Designing a nanobody against RNA pyrophosphohydrolase

The site on RNA pyrophosphohydrolase poses a problem of mixed chemistry. Arginines, acidic side chains and hydrophobic patches lie close together, many on loops, so a binder has to cover nonpolar surface without stranding a charge. Every structure here is modelled, and any change in binding described is calculated, not measured.

Target sequence: MIDTDGYRPNVGIIICNKLGQVLWAKRYGQHSWQFPQGGIKSGETPEQAMYRELYEEVGLKADHVKILASTRYWLRYKLPKRLIRWDSPEPICIGQKQRWFLLQLIADDEQITFDACGHPEFDDWRWVTYWYPVRQVVQFKCEVYRKALKEFSTPTFALMKSNSEKKREKRYRRTPNYKKNT

Starting nanobody: QVQLQESGGGLVQAGESLRLSCAASGGTISKYNTGWFRQAPGKEREFVASIDPEDGSTYAMDFVKGRFTISRDNSKNTLYLQMNSLKPEDTAVYYCAALDIFSDKFGPESIEYWGQGTQVTVSS

A model of the two together, with the target as the first chain:
């Protein structure tokens, strides 16, 4: 539902690993890549919408992830003016407002699937460096991505420090098939 | 509301070409994520190709790569699919589709507007 200021409510999902990399997903049938995101349905909280979209888009259930942070306030982006449908009934939709969630993936990468609901939203994924998405996302979403990643940098850095400390403690007993930390 | 009408389907022999058209009314097609889907008998509707409303970049699935080209003519409010080197496997009903620019999901359940479909039949 479009609010009185012309924004649709939405959630964004940033999934990170212990290396501070973030999951970057390719839109089904398109060249463009993005973070998972989706609309908040009537009667849903932002967290409920986040878990529903997490499962629908990347096949992950609540016990596959750990919430590290979420944004307290809406982050808004506007469409370019040429894409706004000014001839629509009021209120005119001019953009989206998003609540963002930072999740740590705590299951194996093999749990990521796009066919959980039979109609995939993505068709590929990869780990990318933390700031890479700001440079790659479509221009009108860039500032929202930058703000979310800036807010989430502290908890992500803390996760990376903890992981580095565990690796130093275990370096004397390295195994050849050590579980991949991606 | 946007209404989509496909045309240009028909019966052709393998190796021939067809050009599908999708005329839009009741809205401006360049303000939507748009593309083509197809549905073979007894199969689910599958994505074929899309064109981005922001920068006009195009994408086609690997099974049609190099053979099908999507394009848009904003002055005619029309989406096209140029289908070259047709194979019997390309036999299907072809649908044009539009969804809200905010949707990042170009899957069948996320489509806001469907066309009626046009039959393409490729004989061996």

Residues are numbered sequentially along each chain, not by an antibody scheme. All substitutions are in the binder, and each mutant is compared with the parent sequence, meaning the best design up to that point. The starting nanobody has no reliably modelled position on the target.

Y32R, in CDR1, reduces predicted binding. It trades an aromatic ring for a flexible positive side chain, but neither version docks convincingly, so no contact explains the loss.

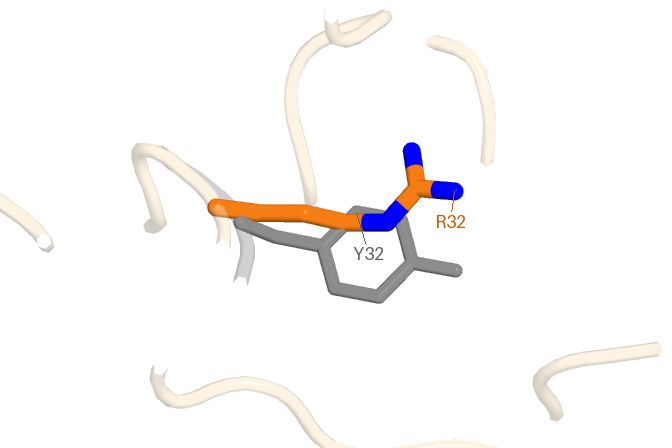
Y32R, with no target residue near enough to draw; close-ups show the old side chain in gray, the new in orange and target residues in blue. These views use one predicted model apiece and draw its polar contacts as dashes; the text goes by what most predictions agree on, which may be fewer bonds.

Y59T, in CDR2, is disfavored by the calculation. Threonine offers much less surface than tyrosine, though the placement is too uncertain to say whether that matters.

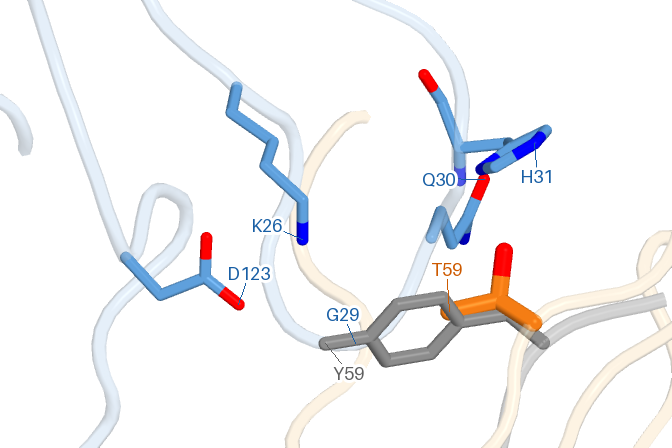
Y59T, with target Lys26, Gly29, Gln30, His31 and Asp123.

N33D scores below the parent sequence. It adds a negative charge to CDR1 with little change in shape, and the binder still finds no settled position.

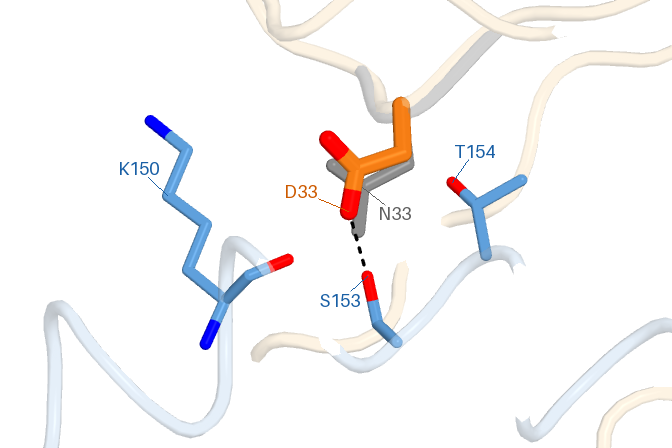
N33D, with target Lys150, Ser153 and Thr154, the old binder overlaid on the new pose.

E112W is expected to hurt binding. A large ring replaces an acid in CDR3, and again there is no dependable interface to interpret.

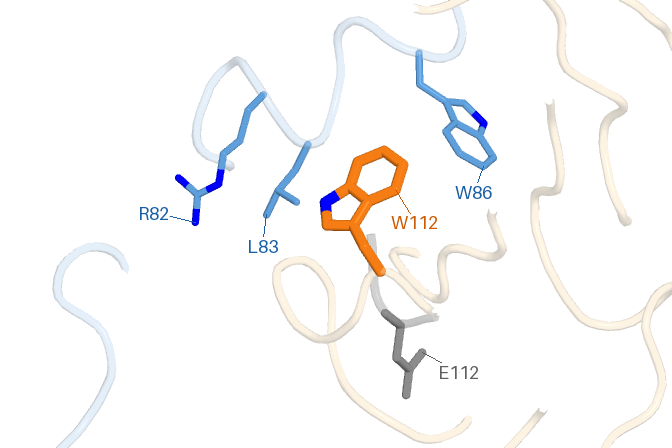
E112W, with target Arg82, Leu83 and Trp86, the old binder overlaid on the new pose.

With F102D and G107L together, the nanobody is less likely to bind, by the model. CDR3 exchanges a ring for a charge and loses a flexible glycine. Docking stays uncertain, and the two effects cannot be separated.

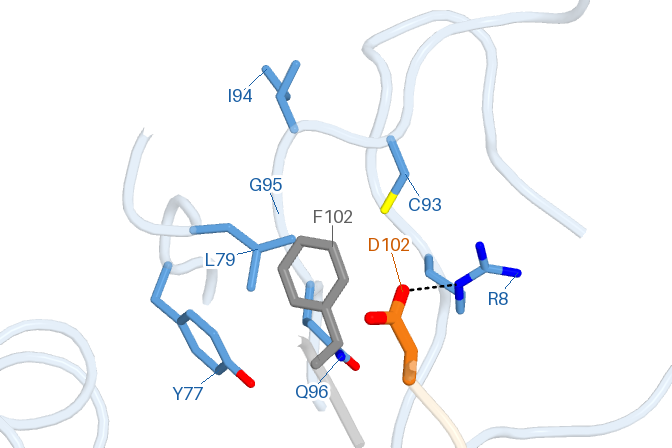
F102D, with target residues including Arg8, Tyr77, Leu79 and Gln96.

The pair D52E and Y59W also reduces predicted binding. Both enlarge CDR2 side chains, without producing a trustworthy complex that could show which is responsible.

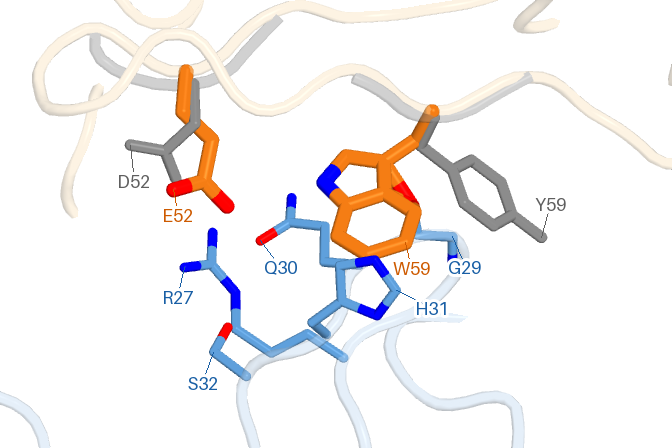
Y59W and D52E, with target Arg27 and Gly29 through Ser32, the old binder overlaid on the new pose.

S103A leaves predicted binding about unchanged. Removing this CDR3 hydroxyl does nothing to settle the docking, and the starting nanobody remains the parent sequence.

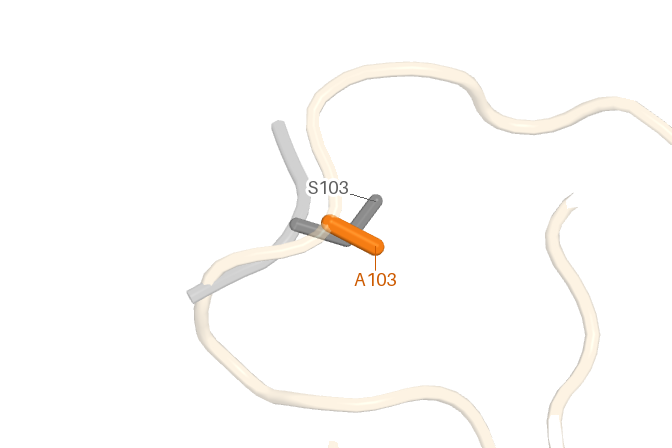
S103A, with no target residue close enough to appear.

S50A scores below the parent sequence. The same small change, now in CDR2, removes a possible hydrogen-bonding group, but the unresolved placement leaves the cause open.

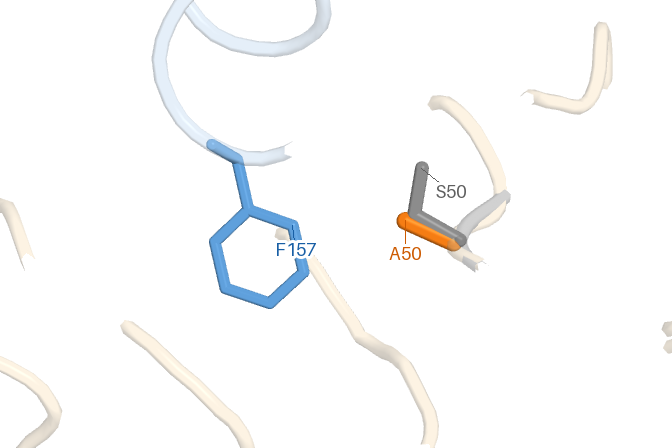
S50A, with target Phe157, the old binder overlaid on the new pose.

Combining Y32F with G107S improves predicted binding, and the nanobody now takes a well-defined position. Its Phe32 lies against target Arg85, and its Ser107 against target His119. An aromatic face suits the flat end of an arginine, while serine may restrain CDR3 more than glycine does. Neither substitution is tested alone, so they share the credit, and both are carried forward.

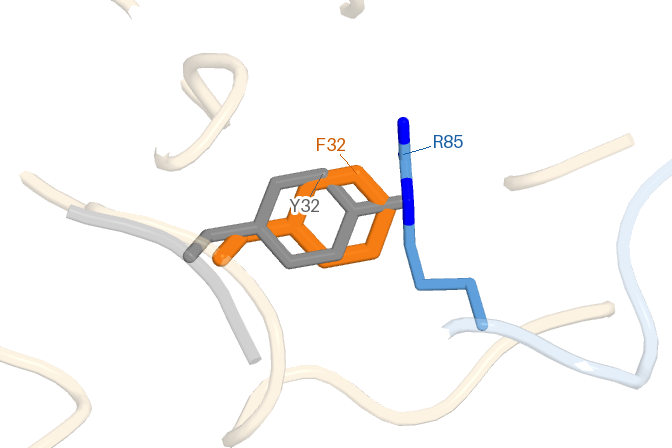
Y32F, with target Arg85.

E54Y, in CDR2, is strongly favored by the calculation. The glutamate only grazes target Arg82, Val138 and Phe140. The tyrosine packs against target Pro80, Leu83, Val138 and Phe140, and its backbone hydrogen-bonds to Arg82. Despite that arginine, the pocket is mostly nonpolar, and a ring probably fills it without the cost of stripping water from a carboxylate. This mutant becomes the parent sequence.

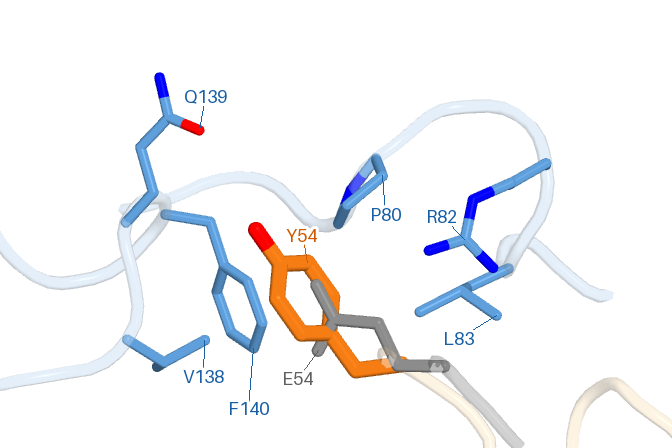
E54Y, with target Pro80, Arg82, Leu83, Val138, Gln139 and Phe140.

E109D makes essentially no difference to predicted binding. Either acid at this CDR3 position merely brushes target His119, so there is little to gain or lose by shortening it. The binder keeps Glu109.

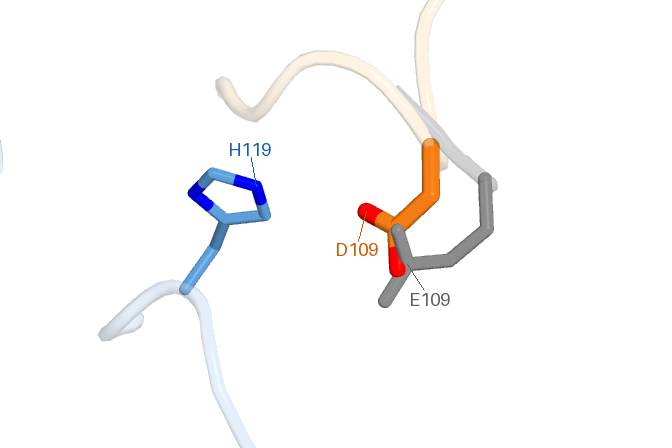
E109D, with target His119.

F102L scores above the parent sequence and is kept. Leucine preserves the phenylalanine's packing against target Tyr77, Leu79, Gly95 and Gln96, giving up Cys93. Elsewhere, the backbone of binder Ser103 gains a hydrogen bond to target Arg27, and binder Glu109 gains one to target His119, while binder Lys31 stops packing on target Ile84. A smaller hydrophobic side chain may let CDR3 seat itself better for those polar contacts.

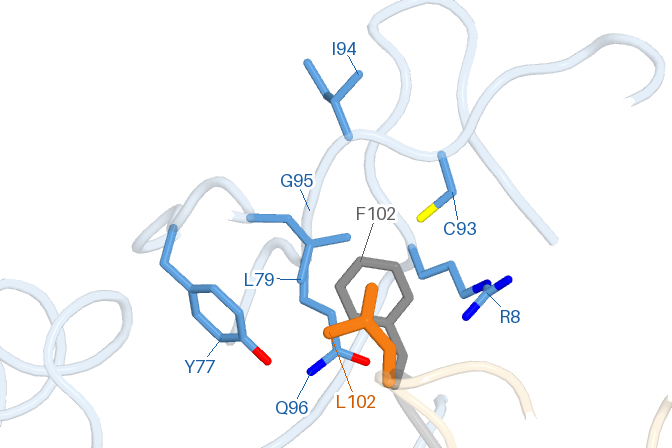
F102L, with target residues including Tyr77, Leu79, Cys93, Gly95 and Gln96.

I101W, next door in CDR3, sharply reduces predicted binding. The isoleucine rests on target Leu79 and Leu83, and tryptophan extends that contact to Pro80 and Phe140. Binder Lys105 also gains a salt bridge with target Glu53, but the backbone hydrogen bond from binder Ser103 to target Arg27 disappears. The large ring may displace the loop, and it reaches surface that binder Tyr54 already covers. Touching more of the target does not ensure a better fit.

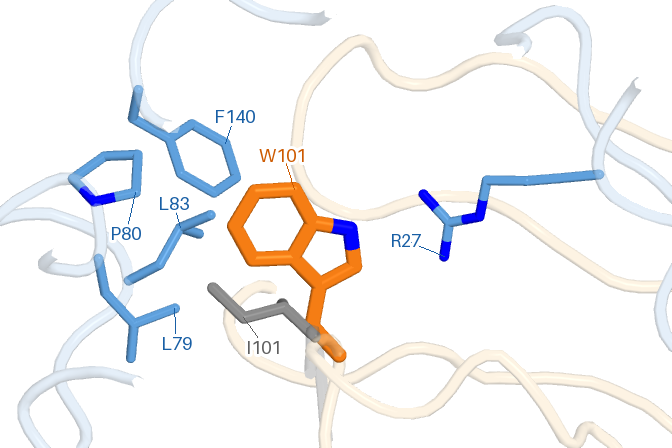
I101W, with target Arg27, Leu79, Pro80, Leu83 and Phe140.

With F32R and L102F, the nanobody is far less likely to bind, by the model. The parent's contacts, from binder Phe32 to target Arg85 and from binder Leu102 to the patch around target Tyr77, give way to uncertain docking. Earlier designs dock well with Phe102, which points toward Arg32, perhaps repelled by target Arg85. That would fit the Y32R result, though this pair does not isolate the cause.

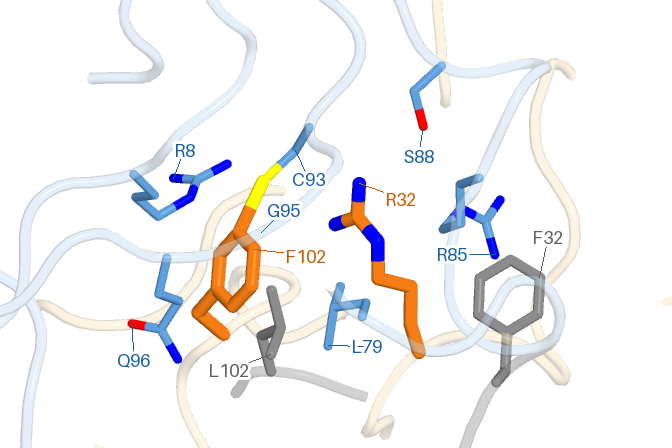
L102F and F32R, with target residues including Arg8, Leu79, Arg85 and Gln96.

I101V leaves predicted binding roughly where it is. Valine holds on to target Leu79 but no longer reaches Leu83. The position seems to tolerate slight trimming far better than added bulk, and Ile101 stays.

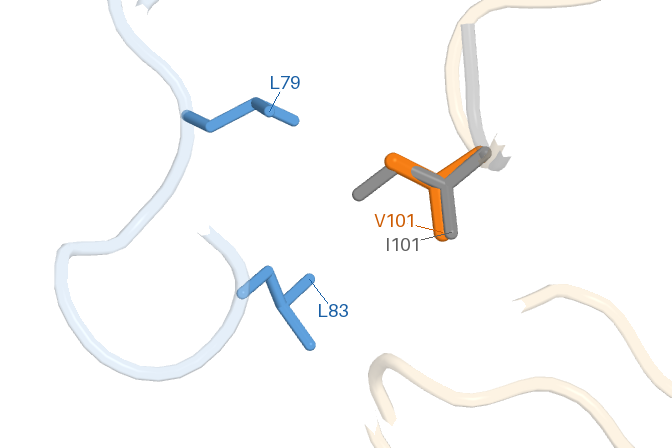
I101V, with target Leu79 and Leu83.

S57R in CDR2 and F106W in CDR3 are together expected to help, and both are kept. The serine makes only glancing contact with target His31 and the phenylalanine with target Tyr28, whereas arginine and tryptophan pack against those respective rings. Binder Asp104 also gains a salt bridge with target Arg27 and is no longer close to the like charge of target Glu57. Longer reach and improved charge pairing could both contribute, and neither substitution can be credited alone.

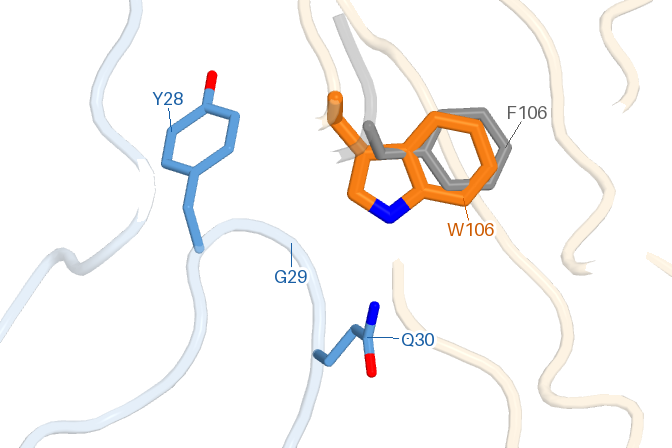
F106W, with target Tyr28, Gly29 and Gln30.

This last mutant is the best design overall. It carries Y32F, E54Y, S57R, F102L, F106W and G107S, has a confidently modelled interface, and is predicted to bind far better than the starting nanobody.

Final nanobody: QVQLQESGGGLVQAGESLRLSCAASGGTISKFNTGWFRQAPGKEREFVASIDPYDGRTYAMDFVKGRFTISRDNSKNTLYLQMNSLKPEDTAVYYCAALDILSDKWSPESIEYWGQGTQVTVSS

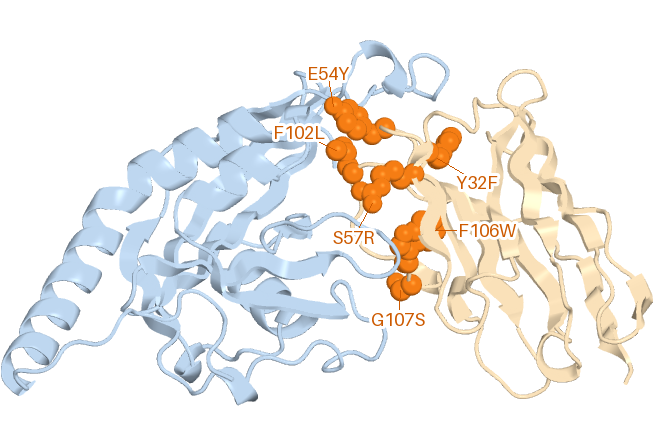
The final complex, with the target in pale blue, the binder in pale orange and side chains that differ from the start as orange spheres.

The predictions favor hydrophobic side chains sized to their pockets. The clearest case is an aromatic ring at binder position 54, against target Pro80, Leu83, Val138 and Phe140. Beside target Leu79, they favor modest aliphatic residues, isoleucine or valine at binder position 101 and leucine at 102. With support only from paired substitutions, they also favor binder Phe32 against target Arg85 together with Ser107 against target His119, and binder Arg57 with Trp106 against target His31 and Tyr28. Binder Phe47, Tyr59 and Met61 cover more of that same target loop, and binder Ser50 hydrogen-bonds to its backbone at Gly29.

Around this packing, the modelled interface meets the target's arginines with acids. Binder Asp100 pairs with Arg8 and Arg85, binder Glu112 with Arg85, and binder Asp104 with Arg27, although Asp104 remains near the like charge of target Glu121. Binder Lys105 pairs with target Glu56. Most of these charged positions are untested, so their importance is inferred from the structure. The calculations argue against glutamate in the nonpolar pocket at binder position 54, tryptophan at 101 and, less conclusively, a positive charge at 32 facing target Arg85.